Q: What are the two proteins, and how does the starting design sit?

A: The target is a DUF732 domain-containing protein from Mycobacterium asiaticum, and the binder is an 89-residue minibinder. All structures and effects of sequence changes here are computed, not measured.

Target: MTLQDHNYTKWLSESGVNYQGRVSTQWMIDQAHTTCSMLDQDPTPATYQATMARLVGGPGNFTQQEAKSTVYAAIQTYCHNHISLVFG

Starting design: SSSLKGFSPEEKRLFAELWNVQYEAGGDEAEAEALLRRRSREIRRRFAAVARKVLEEFADVDEDDGGPEFVAAHIKRRTRALLEALERA

This is the structural model for those sequences.
Amino acid sequence: MTLQDHNYTKWLSESGVNYQGRVSTQWMIDQAHTTCSMLDQDPTPATYQATMARLVGGPGNFTQQEAKSTVYAAIQTYCHNHISLVFG
Amino acid sequence: SSSLKGFSPEEKRLFAELWNVQYEAGGDEAEAEALLRRRSREIRRRFAAVARKVLEEFADVDEDDGGPEFVAAHIKRRTRALLEALERA
């Protein structure tokens, strides 16, 4: 795990995203990179919403709130250049 | 809910630039202040103005919310810290 990965998992813990027991840490990291890849290809509010919806509909059984916090952490950690989409 | 939707494009750009300072500082308050001190007085005034506007927009956000409004709370906390660093710089 990289330093970024450690920072990401720390953010998830602090935000109350308790994913362990549902999906692996590596799965969460992989999804963060998918979030960033989606936004790199299409940095729009619609795509930002899709990154959250994808998590809600996925194997982690994430709530809307957990998905929002997860995507926030992913963008801040791995693709900070997209952070304005979080602001609205 | 609280957002920057009502902000002008210039205000959004300034806030994103200010937000980048805390990212570059790695969350270190002293480093963020040092980075801000290297900016012109005029840029720092513009940053402070937009930070105050964000704090006004987020006035009803509980900074300690760890649940449904965590993202807004975190944005408010970091914005307040940046404003305090701007005022010290």

Binder helix 1 lies against target Q76, H80, I83 and F87, and helix 4 against target W11, S15, K68, Y72 and F87. Binder loop residues L4 and P68 reach target F87 and Q65, respectively.

Q: The first round is Y23T, in helix 1, where the tyrosine rests against target H80. What happens?

A: The change is predicted to improve binding greatly and becomes the incumbent, the design to beat. Threonine keeps the H80 contact and hydrogen-bonds to target Q76, while binder W19 gains contact with target Y72. A short hydroxyl side chain probably lets the helix settle closer.

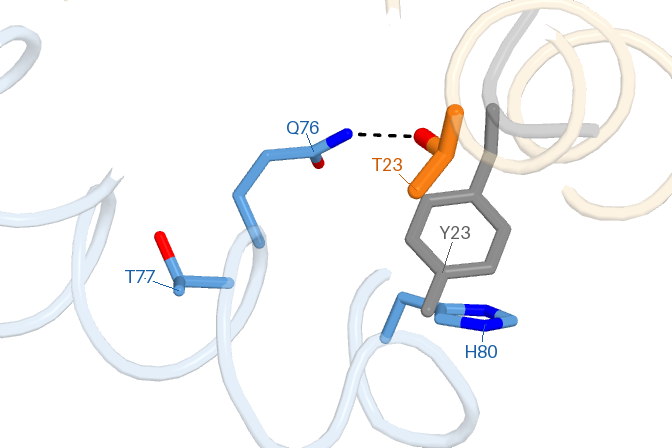
Y23T near target Q76, T77 and H80, with old side chains gray, new ones orange and target residues blue. Dashes in these pictures mark polar contacts in a single prediction; only those that persist from model to model count as bonds in the text.

Q: And V71K? This helix 4 valine touches target K68 and Y72.

A: It is predicted to destabilize the complex severely. Lysine keeps Y72 but reaches to target V86, hydrogen-bonding to its backbone, and binder L4 loses its backbone bond to target F87. A long, positive side chain near target K68 may shift the binder.

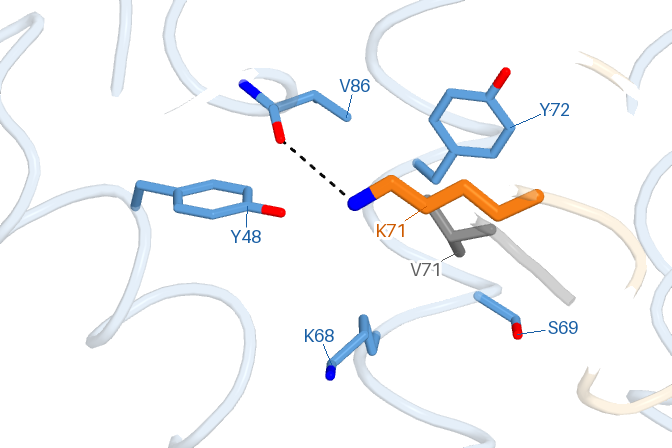
V71K with target Y48, K68, S69, Y72 and V86.

Q: What about F15E+A16T in helix 1? The phenylalanine lies against target F87, and the alanine grazes target I83, S84 and F87.

A: The pair badly underperforms in silico, with no reliable placement on the target. A charge beside F87 is a plausible cause, though the threonine may contribute.

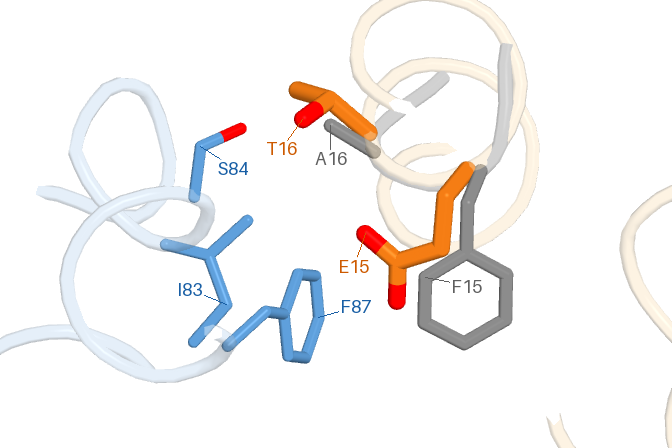
F15E+A16T, overlaid on the earlier pose, with target I83, S84 and F87.

Q: Next is T23N+V71Y. The threonine meets target Q76 and H80, the valine target K68 and Y72.

A: By the model, this variant is far less likely to bind, and its position is uncertain. Both sites may prefer compact, branched residues, but their effects cannot be separated.

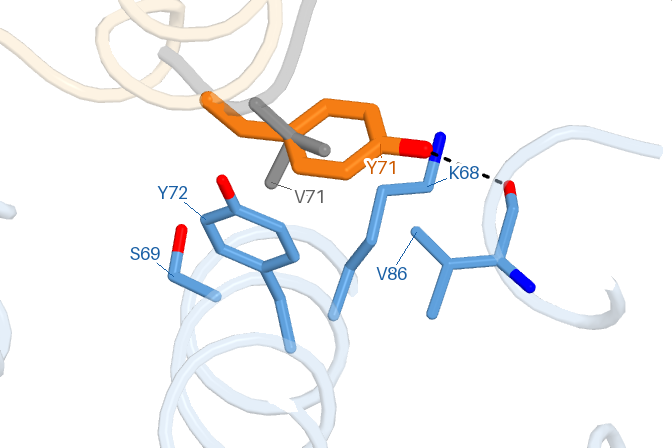
V71Y with target K68, S69, Y72 and V86.

Q: How does F15L fare, replacing just the ring that meets target F87?

A: It is predicted to impair binding sharply, leaving no dependable arrangement. Since leucine is also hydrophobic, the ring's size or flat shape seems to matter.

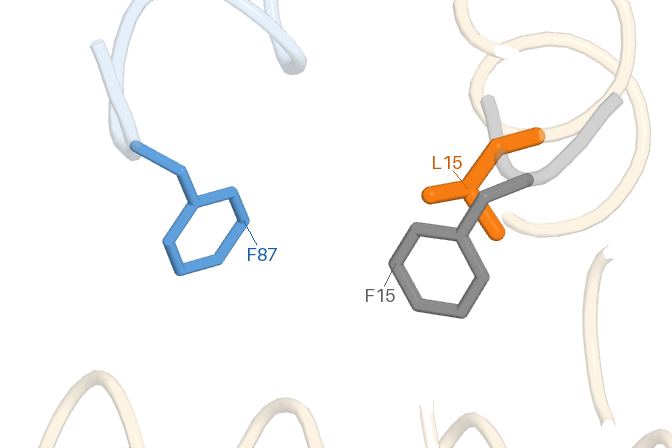
F15L beside target F87.

Q: And L4I+F15V? Both old residues contact target F87, and the loop leucine also bonds to it backbone to backbone.

A: A large destabilization of the complex is predicted. Valine still reaches F87, but isoleucine has no lasting target contact. Binder R78 gains hydrogen bonds to target Y72 and Q76, while binder W19 loses its bond to Q76. Either change could loosen the fit around F87.

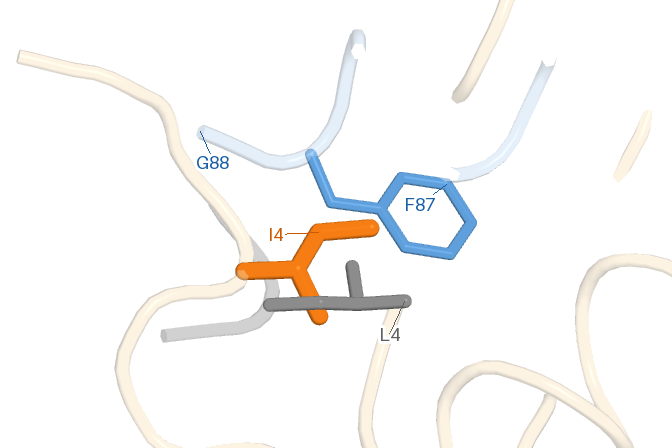
L4I with target F87 and G88.

Q: What does W19S+R78Y do? The helix 1 tryptophan spans target Y72, Q76, I83 and F87, hydrogen-bonding to Q76. The helix 4 arginine skims target W11 and Q76.

A: It underperforms heavily in silico and cannot be placed with confidence. Serine would leave much of the tryptophan's space empty, though the arginine's loss may also count.

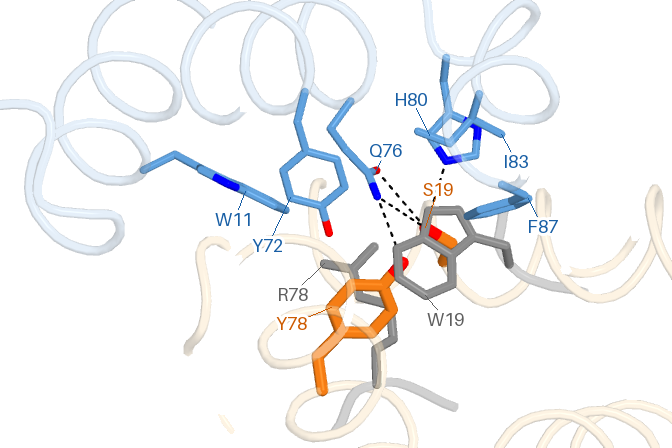
W19S+R78Y with target W11, Y72, Q76, H80, I83 and F87.

Q: What of N20R? In the incumbent, this helix 1 asparagine touches and hydrogen-bonds to target H80.

A: The variant is less likely to bind, by the model. Arginine still touches H80, as binder W19 now does, but the hydrogen bond is gone. The shorter amide probably has the right reach.

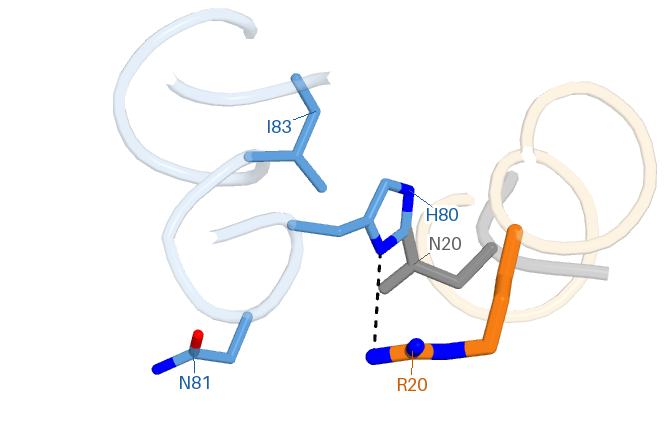
N20R with target H80, N81 and I83.

Q: And G66R, at a loop glycine that brushes target S15?

A: Predicted binding is essentially unchanged, so the incumbent stays. Arginine only grazes target E14 and S15, and binder F70 loses contact with target E14 and Y72. The opposite charges seem too loosely paired to help.

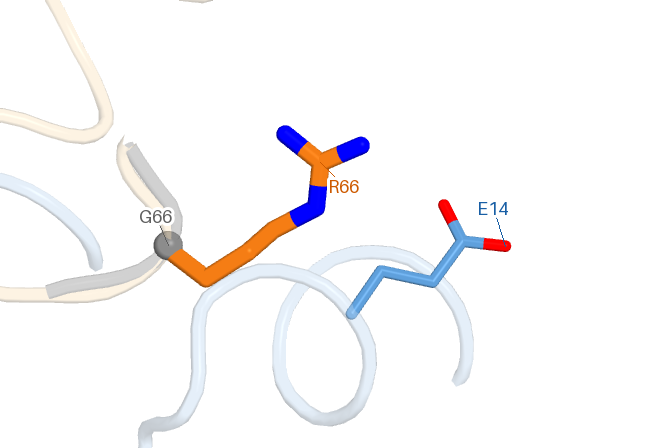
G66R near target E14.

Q: How about R78L, at the arginine just within reach of target W11 and Q76?

A: The model predicts impaired binding. Leucine makes no stable contact, and although binder K12 gains a hydrogen bond to the target G88 backbone, binder T23 loses its bond to target Q76 and binder W19 parts from target Y72. The arginine may support these contacts indirectly.

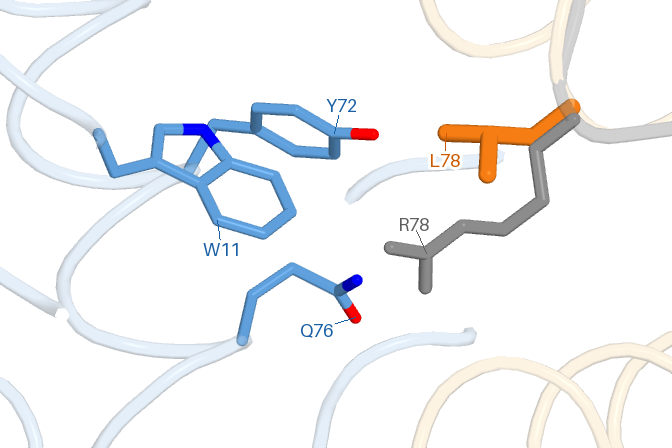
R78L with target W11, Y72 and Q76.

Q: Then F15K+E69H? The phenylalanine sits against target F87, and the loop glutamate lightly touches target Q65.

A: Together they are predicted to destabilize the complex greatly, and no trustworthy pose emerges. This fits the earlier losses of the ring at binder position 15, although E69H is not tested alone.

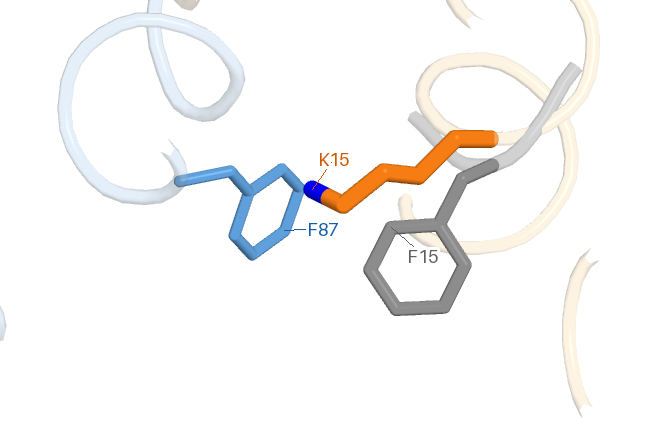
F15K, overlaid on the earlier pose, beside target F87.

Q: What happens with W19Y, at the tryptophan that bonds to target Q76 and covers target Y72, I83 and F87?

A: It outperforms the incumbent in silico and replaces it. Tyrosine keeps I83 and F87, and hydrogen-bonds to Y72 instead of Q76. Its ring likely preserves the hydrophobic cover while its hydroxyl finds a well-placed partner.

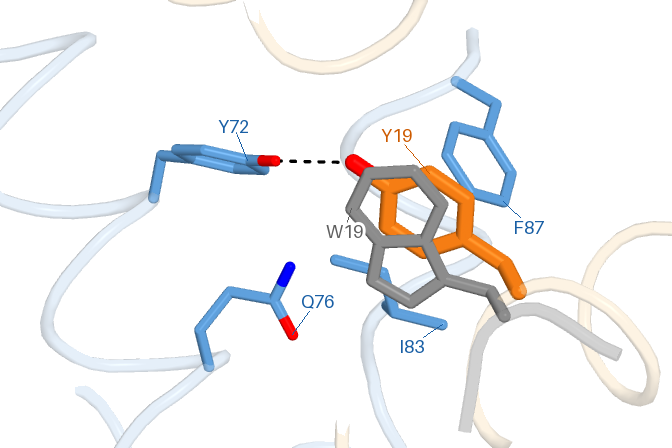
W19Y with target Y72, Q76, I83 and F87.

Q: And S2A+F58Y? Neither the loop serine nor the helix 3 phenylalanine has a lasting target contact.

A: The pair is predicted to improve binding, and both changes join the incumbent. The new residues also stay clear of the target, so contacts explain neither the gain nor which change supplies it.

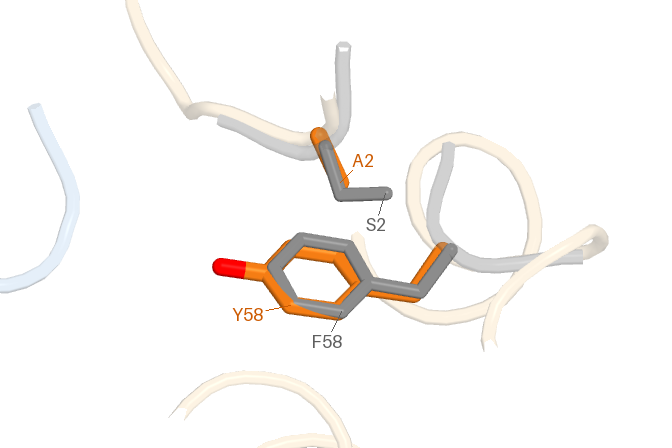
S2A+F58Y, with no target residue near enough to draw.

Q: What about F70D, in helix 4, where the ring now leans on target S15?

A: This change is predicted to destabilize the complex. Aspartate gives up S15 and merely brushes target S69. It offers less surface, and its charge may sit poorly near target E14.

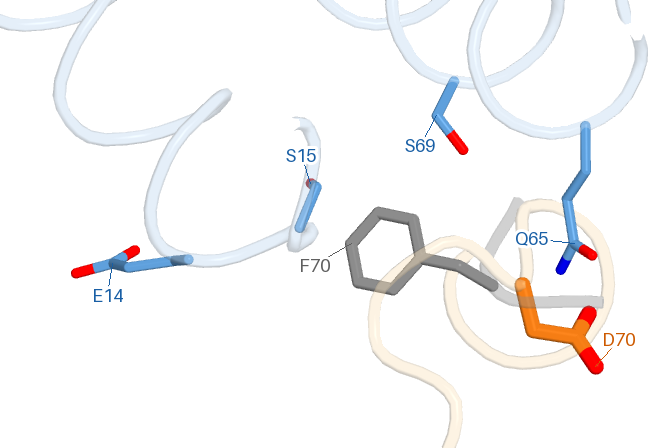
F70D with target E14, S15, Q65 and S69.

Q: How does Y19R+H74Q do? Both old residues hydrogen-bond to target Y72. The tyrosine also contacts target I83 and F87, and the helix 4 histidine target W11.

A: Binding becomes far less likely, by the model, which finds no convincing placement. Two rings give way to flexible polar chains that probably suit this aromatic surface poorly, but neither can be blamed alone.

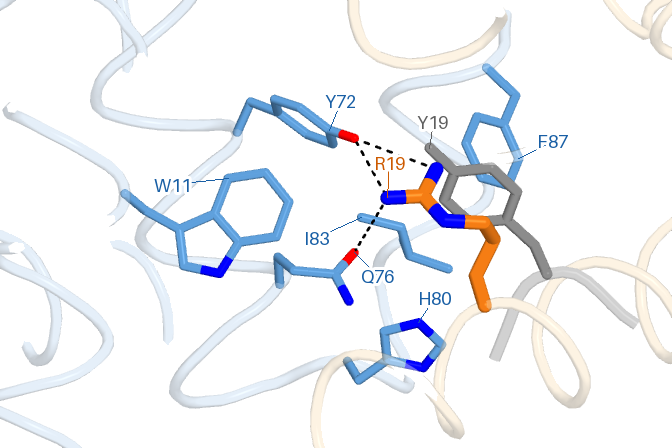
Y19R with target W11, Y72, Q76, H80, I83 and F87.

Q: And S3A, at a loop serine in faint contact with target F87?

A: It strongly underperforms in silico. Alanine actually gains a backbone hydrogen bond with F87, so the contacts do not account for the drop.

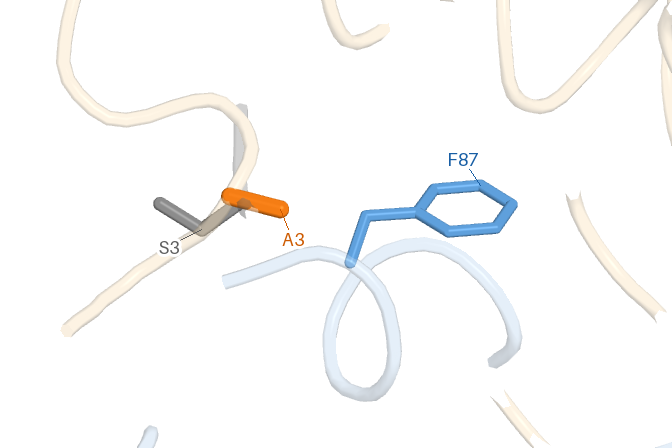
S3A beside target F87.

Q: What does I75M do? This helix 4 isoleucine touches both target Y72 and F87.

A: It is predicted to impair binding substantially. Methionine keeps only F87, and binder V71 loses target S69, though binder Y19 gains target Q76. The stiffer, branched isoleucine probably bridges the two rings better.

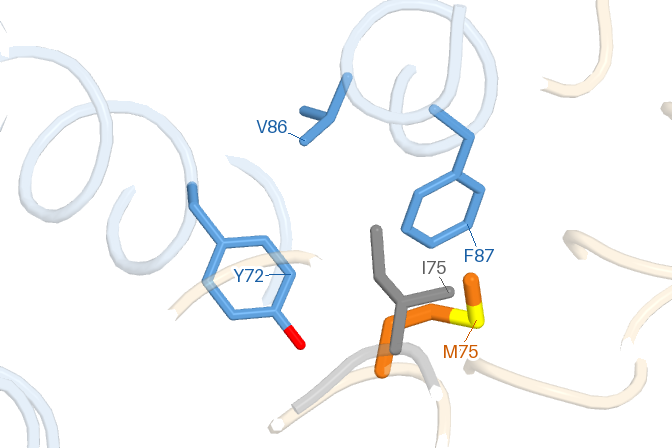
I75M with target Y72, V86 and F87.

Q: Which design comes out best?

A: The incumbent carrying S2A+W19Y+Y23T+F58Y. It far outperforms the start in silico, with a confidently modelled interface.

Final design: SASLKGFSPEEKRLFAELYNVQTEAGGDEAEAEALLRRRSREIRRRFAAVARKVLEEYADVDEDDGGPEFVAAHIKRRTRALLEALERA

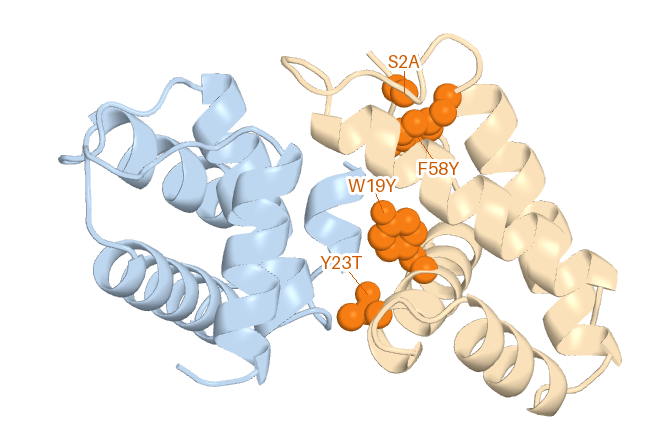
The final complex, with the target pale blue, the binder pale orange and changed side chains as orange spheres.

Q: What does this target want from a binder?

A: The predictions favor hydrophobic cover for target F87, supplied by binder L4, F15, Y19 and I75, particularly a ring at 15 and a branched side chain at 75. Around target Y72 they favor hydrogen-bonding rings, binder Y19 and H74, beside a compact V71, although H74 is never changed alone. Target Q76 and H80 suit short polar partners, binder T23 and N20, and target S15 suits the binder's F70 ring.

They disfavor charges at binder positions 20, 70 and 71, and smaller or charged replacements at 15. Binder S3 and R78 are also best kept, since changing either is predicted to impair binding despite their faint contacts.